Designing a minibinder against a Streptomyces phosphotransferase

A histidine projects from a helix of this Streptomyces phosphotransferase, offering a hydrogen-bonding partner at the edge of a largely nonpolar patch. That site was the target of a 68-residue helical minibinder. All structures and all gains, losses and ties described here were computed, not measured.

Target sequence: MSSRVEPLQQGDPRRIGPYRVVGRLGSGGMGAVYAALSGAGERMAVKVVHPAQAADDVFRARFRREVQLSQRVTGPCLVPVLDADTEGALPWLATPYVPGLTLDRHVAADGPLAGSHLYALAAGTAAALTAIHAAGVIHRDVKPPNVILAPSGPQVQSGSVSGGPPGVSIPRR

Starting binder: SIYDQFDKSGVPLARRLAEEPEDDEEFQEALDELAEELEEKGEENLTDEQLEVLSVVNLFREVIRPRR

The two are predicted to dock like this:
């Protein structure tokens, strides 16, 4: 696991759906994101909704919609949603684990982007948004914590994966 | 407005930033002007496409000039 993975705390689950939890990636008021392993040993990031939000029908409907929209989108520079359970007692979604720092952490550690790094970010962001728009979705939560600077280039993820509250997923128009 | 010259999404803005060999100061000024125009309308008055543009603009403003 990369430097983003923190030790589990008391009360953290040991398993979410088919995934074995091995560490923490983040948490917020609406849910937590865990580092996990699939049955085949693949590295995953799994977001679990907090029980209070899981009991809120409005929140569940928004989470279900966000997952539905996210699963329709594939393309370059995007972190795909590979698996989810929106109907269980504690809803969750799973993506591949992408190694690297989020953009906000990179800027905090290494300073502002300029030159070729800035242009690579712009190109990757454009590619990701093009793929999102091709699926009839608009991403309203493009912000530094939602971009990972991976060895393959920038990778845009939904707000749901960053450990914050479920983002407002843009309905199809 | 500035985005009337482009597609109503963040994709054209991101592509312009990736393709134009402008110095950082010109990019910063263009980003600030677009952000101010959208913010003056009030976020509750923006379309989903305009909100995406604003989020992309603010992403780039933060990585060029991070908050202290």
């Amino acid at each position: 696991m990369s430097s983003r993975v923190e030790p589990l705390q008391q009360g953290d689950p040991r398993r979410i759906g088919p995934y074995r939890v091995v560490g923490r990636l983040g948490s917020g008021g609406m849910g937590a994101v865990y580092a996990a392993l699939s049955g085949a040993g693949e590295r995953m990031a799994v977001k679990v909704v907090h029980p209070a939000q899981a009991a809120d029908d409005v929140f569940r409907a928004r989470f279900r919609r966000e997952v539905q929209l996210s699963q329709r989108v594939t393309g370059p520079c995007l972190v795909p949603v590979l698996d989810a359970d929106t109907e269980g007692a504690l809803p969750w979604l799973a993506t591949p684990y992408v190694p690297g720092l989020t953009l906000d952490r990179h800027v905090a550690a290494d300073g502002p982007l300029a030159g070729s790094h800035l242009y690579a970010l712009a190109a990757g962001t454009a590619a990701a948004l093009t793929a999102i728009h091709a699926a009839g979705v608009i991403h309203r939560d493009v912000k530094p914590p939602n971009v990972i600077l991976a060895p393959s280039g920038p990778q845009v993820q939904s707000g749901s994966v960053s450990g914050g509250p479920p983002g407002v997923s843009i309905p199809r128009r | 407005s500035i985005y009337d010259q482009f597609d109503k999404s963040g994709v054209p803005l991101a592509r312009r930033l990736a393709e134009e060999p402008e110095d950082d100061e010109e990019f910063q000024e263009a980003l600030d002007e677009l952000a101010e125009e959208l913010e003056e309308k009030g976020e509750e008055n923006l379309t989903d496409e305009q909100l995406e543009v604003l989020s992309v603009v603010n992403l780039f403003r933060e990585v060029i000039r991070p908050r202290r």

Residues numbered above 100 belong to the target, and all others to the binder. At the start, binder helix 2 lay along the target helix bearing A122, A126 and L129. Helix 4 ran from E52, hydrogen-bonded to H133, past V142 to the leucines L103, L118 and L121. Each variant was built on and compared with the current lead, initially this starting binder.

1. With S55D+L59S+E62L, predicted binding was about the same, and the swaps were not kept. In helix 4, L59 had nestled among L103, V142, K143 and P144, whereas the small serine only grazed the last three. D55 lost V142 and L62 lost P144. The binder also moved, gaining contacts from L13, L17 and D24, which may have offset the losses.

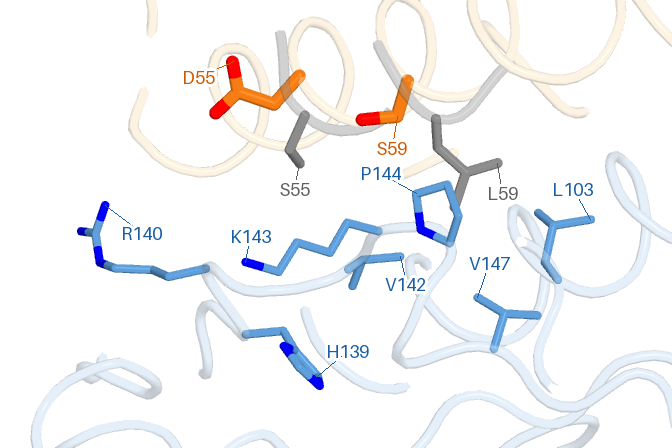
Binder swaps L59S and S55D near target L103, V142, K143 and P144, with old side chains gray, new ones orange and target residues blue. Dashes in these pictures mark polar contacts in a single prediction; a bond that most other predictions lack is treated as absent in the text.

2. V56K was predicted to weaken binding and was dropped. V56, in helix 4, had rested against V142, but the lysine variant could not be placed reliably on the target. A long, charged side chain probably suited this nonpolar contact poorly.

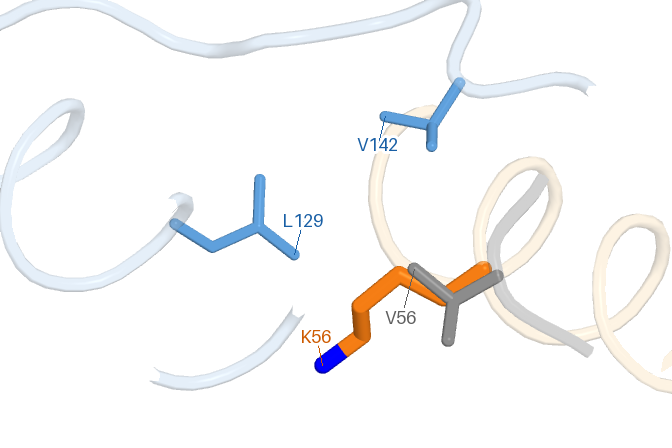
Binder swap V56K beside target L129 and V142.

3. E52L+L59R+E62T made predicted binding much weaker, with no trustworthy model of the complex. Leucine could not make E52's hydrogen bonds to H133 and the H139 backbone, and arginine brought charge to L59's largely nonpolar niche. Either could have hurt, as could replacing E62 beside P144.

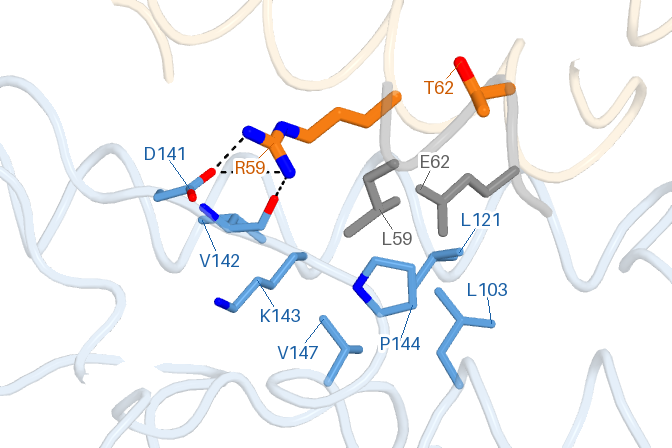
Binder swaps L59R and E62T near target L103, L121, V142 and P144.

4. For V11A+L59M, predicted binding was stronger, and this variant became the current lead. In helix 2, A11 gave up valine's contact with L129, while the flexible, nonpolar M59 kept all of leucine's partners. The binder settled differently: F27 reached L118, F60 reached T125 and D24 hydrogen-bonded to the G115 backbone, though a few other contacts lapsed. The new seating may explain the gain, which neither swap could claim alone.

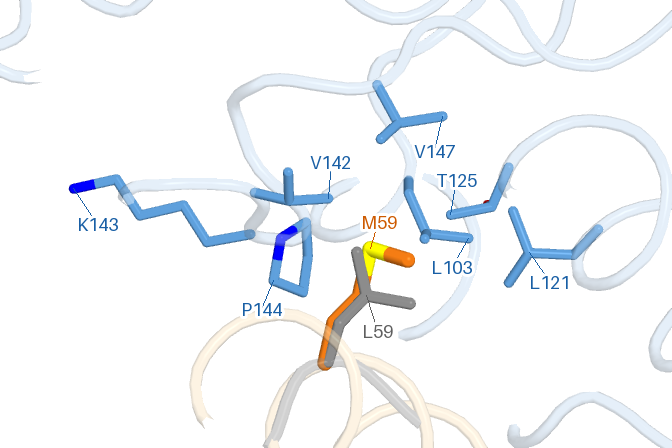
Binder swap L59M among target L103, L121, V142, K143 and P144.

5. E20T+S55W+F60A was predicted to weaken binding greatly and left the binder's placement uncertain. Loop residue E20 had only brushed Y119, but F60 in helix 4 had covered L118, L121, A122 and T125, far more than alanine could. Tryptophan may also have been too bulky where S55 skimmed the target's H139–V142 loop.

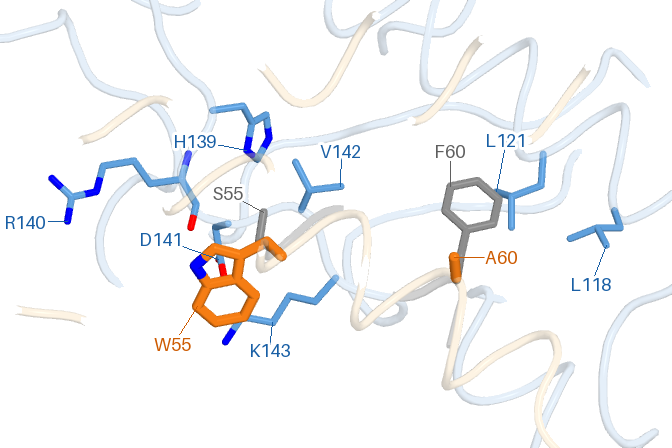
Binder swaps S55W and F60A near target L118, L121, R140 and V142.

6. F60Q gave weaker predicted binding and was set aside. Glutamine still met A122 and formed a hydrogen bond to T125, but lost L118 and L121. The polar bond apparently could not replace an aromatic ring lying against those leucines.

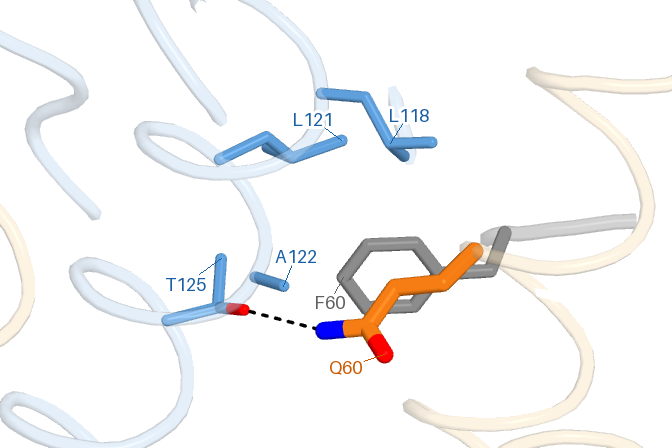
Binder swap F60Q facing target L118, L121, A122 and T125.

7. I64V was predicted to strengthen binding and joined the current lead. At the end of helix 4, the slightly smaller valine touched L118 just as isoleucine had. D48 gained P171, while V63 lost V107 and its backbone hydrogen bond to L113. These changes offered no clear reason for the gain.

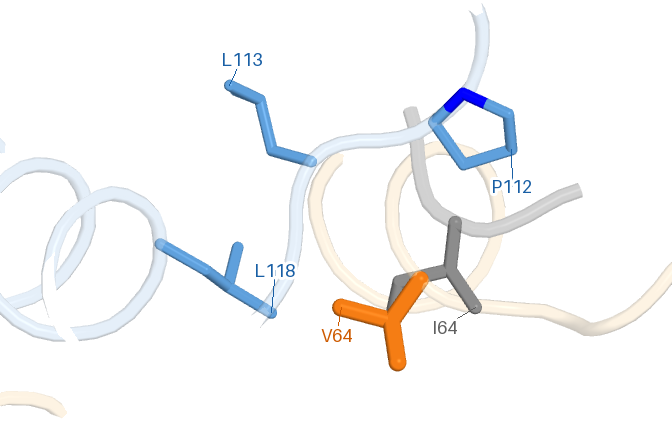
Binder swap I64V near target P112, L113 and L118.

8. Predicted binding was weaker with F27M+T47S+V64I, so none was kept. M27 in helix 3 retained phenylalanine's partners L118, Y119 and A122, I64 still met L118, and loop residue S47 lost only a glancing touch on R173. V63 regained its bond to L113 and G10 bonded to H133, but D23 and D24 lost their hydrogen bonds to Y119, a possible cause of the decline.

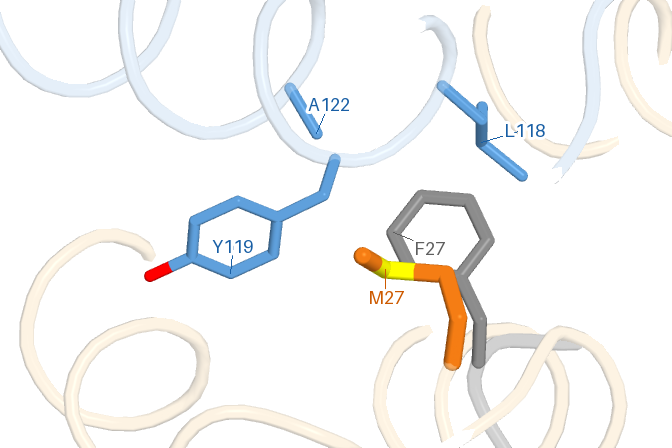
Binder swap F27M against target L118, Y119 and A122.

9. F27N+V56K was predicted to weaken binding sharply, and no dependable arrangement emerged. F27 had lain against L118, Y119 and A122, and V56 against L129 and V142. Both swaps put polar groups at nonpolar contacts, and the lysine had already been unfavorable alone.

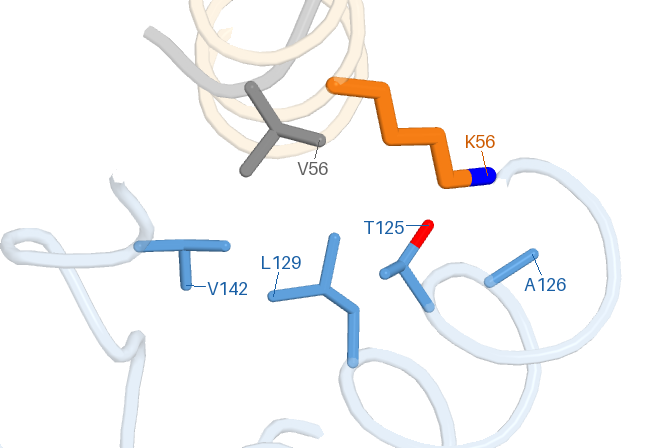
Binder swap V56K near target T125, A126, L129 and V142.

10. I2L made predicted binding much weaker and was discarded. Neither side chain at this helix 1 position had a lasting contact with the target. D48 lost P171 and V63 regained its bond to L113, which hardly explained so large a drop.

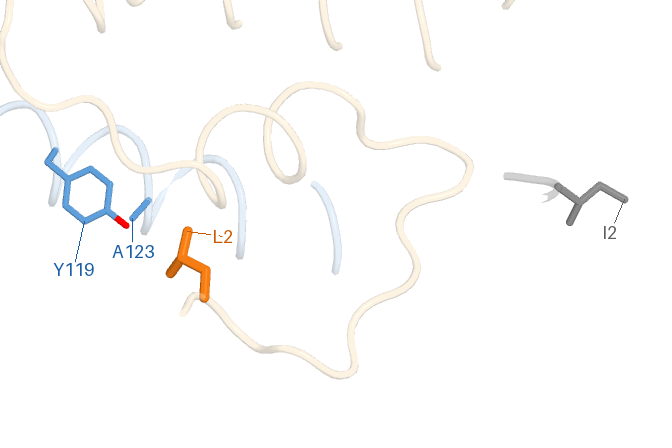
Binder swap I2L with target Y119 and A123, the old binder superimposed on the new pose.

11. I2L+L17I+E62Y was predicted to strengthen binding, and all three entered the current lead. E62 had by then lost its hold on the target, whereas Y62 lay against V107 and P144, nonpolar partners suited to a ring. In helix 2, position 17 moved from A126 to A122. As the binder shifted, A11 met L129 and A14 met T125 and A126, while the P21–D24 stretch lost contacts with Y119 and G115. L2 remained off the interface, so its penalty when tested alone was evidently outweighed or depended on context.

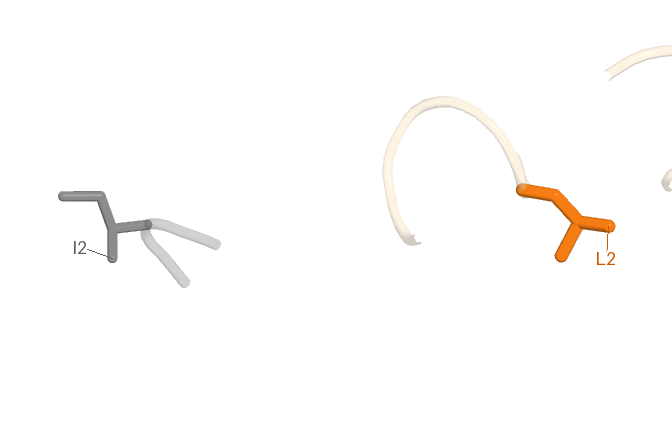
Binder swap I2L, the old binder superimposed on the new pose, with no target residue near enough to draw.

12. With P21V, predicted binding was far weaker, and the proline stayed. Valine reached L118, which proline had not, while neighboring E22 lost A114. Proline restricts the backbone, so it may have helped more by shaping this loop than valine did by touching the target.

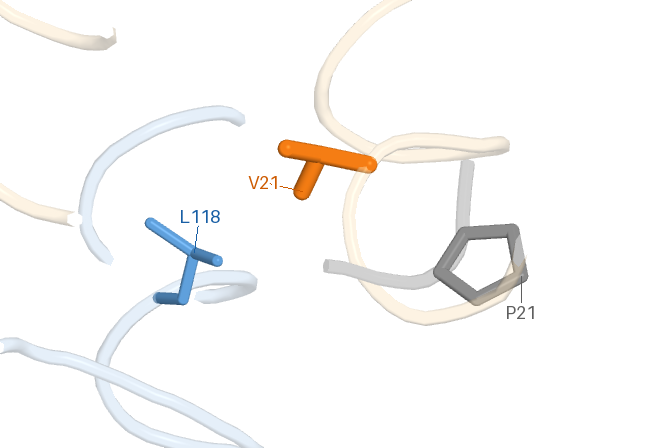
Binder swap P21V beside target L118.

13. G10A+D24Q+V64I gave stronger predicted binding and became the current lead. A10 only skirted L129, as glycine had, loop position 24 stayed off the target, and position 64 kept L118. The contacts did not explain the gain, although alanine generally stabilizes a helix better than glycine and may have steadied helix 2.

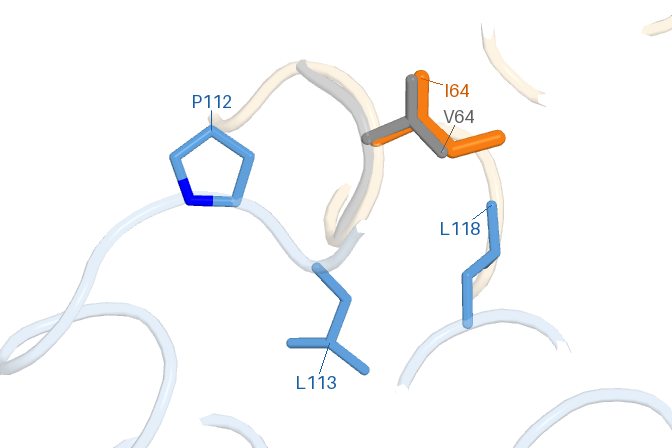
Binder swap V64I near target P112, L113 and L118.

14. A14K was predicted to weaken binding greatly and was rejected. Alanine had fitted against T125 and A126, but lysine only brushed Y119. Q24 gained G115 and L118, yet A11 lost L129, and I17 and A18 lost A122. The long, charged side chain seemed to pry helix 2 from the target.

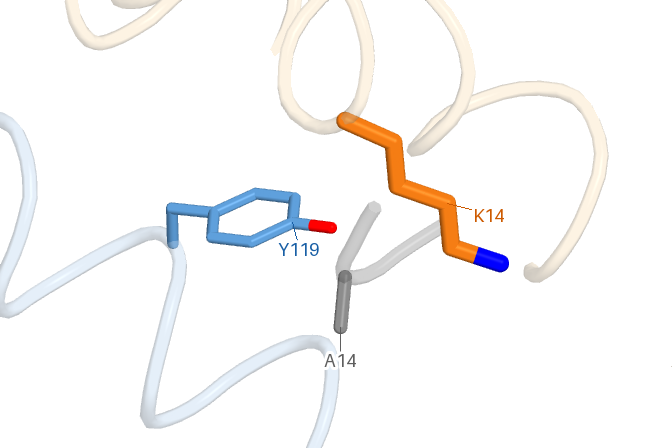
Binder swap A14K with target Y119, the old binder superimposed on the new pose.

15. Predicted binding was much weaker for S55L+V56R+V63Y, whose position on the target was unresolved. S55 had hydrogen-bonded to the V142 backbone, which leucine's side chain could not do, and arginine put charge where V56 met V142. Tyrosine may have overfilled V63's pocket among L103, V107, L113 and L121. Their separate effects remained unknown.

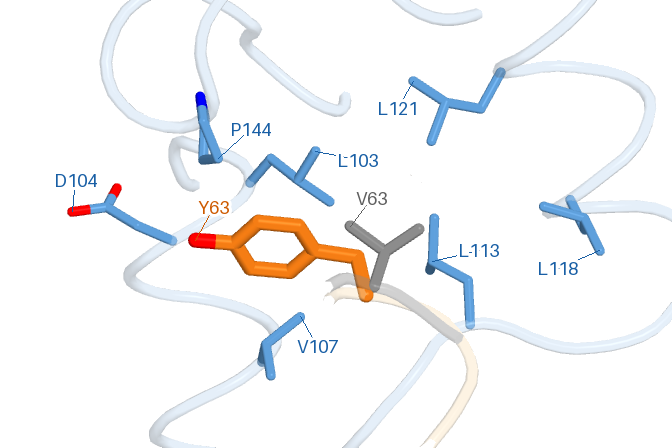
Binder swap V63Y among target L103, V107, L113 and L121.

16. A14L+E52R was predicted to weaken binding substantially and was not kept. L14 retained T125 and A126 and added A122. E52 had spanned L129, H133 and I138–R140, hydrogen-bonding to H133 and the H139 backbone, whereas R52 reached only I138 and bonded to its backbone. D48 also lost S169, and S55 lost its close fit to V142. Disrupting the glutamate's network was a plausible cause, though neither swap was tested alone.

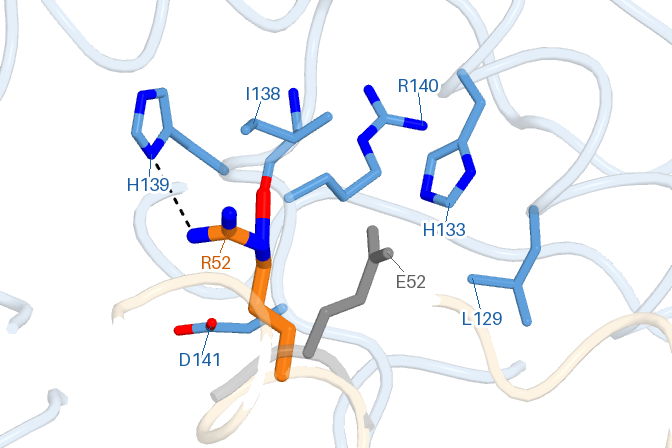
Binder swap E52R near target H133, I138, H139 and R140.

The best design overall was variant 13, which differed from the start by I2L+G10A+V11A+L17I+D24Q+L59M+E62Y. Its interface was modelled with confidence, and its predicted binding was much stronger than the starting binder's.

Final binder: SLYDQFDKSAAPLARRIAEEPEDQEEFQEALDELAEELEEKGEENLTDEQLEVLSVVNMFRYVIRPRR

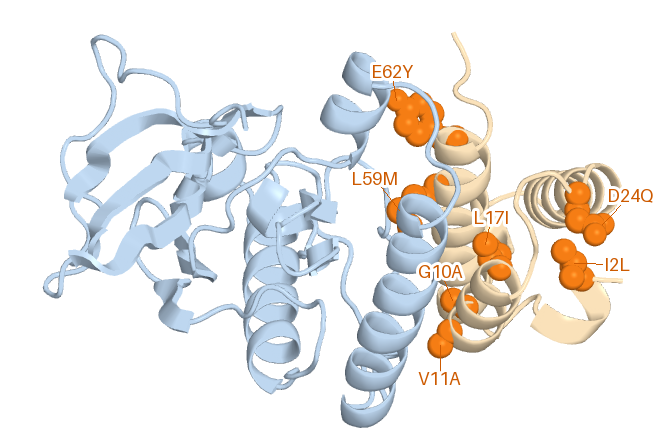
The final complex, with the target pale blue, the binder pale orange and side chains that differ from the start as orange spheres.

For this target, the predictions favored a nonpolar face on helix 4: valine at 56 against V142, methionine at 59 between L103 and P144, phenylalanine at 60 over L118 and L121, and valine at 63 beside L113. Tyrosine at 62 extended that face in the best design, and position 64 accepted valine or isoleucine, depending on context. At the polar edge, favored designs kept E52 for H133 and the H139 backbone, with a small serine at 55. They also kept alanine at 14 against T125 and A126, proline at 21 and phenylalanine at 27. The clearest swaps to avoid were lysine at 14 or 56, glutamine at 60 and valine at 21, each predicted to weaken binding on its own. So was leucine at 2, which was tolerated only alongside other swaps.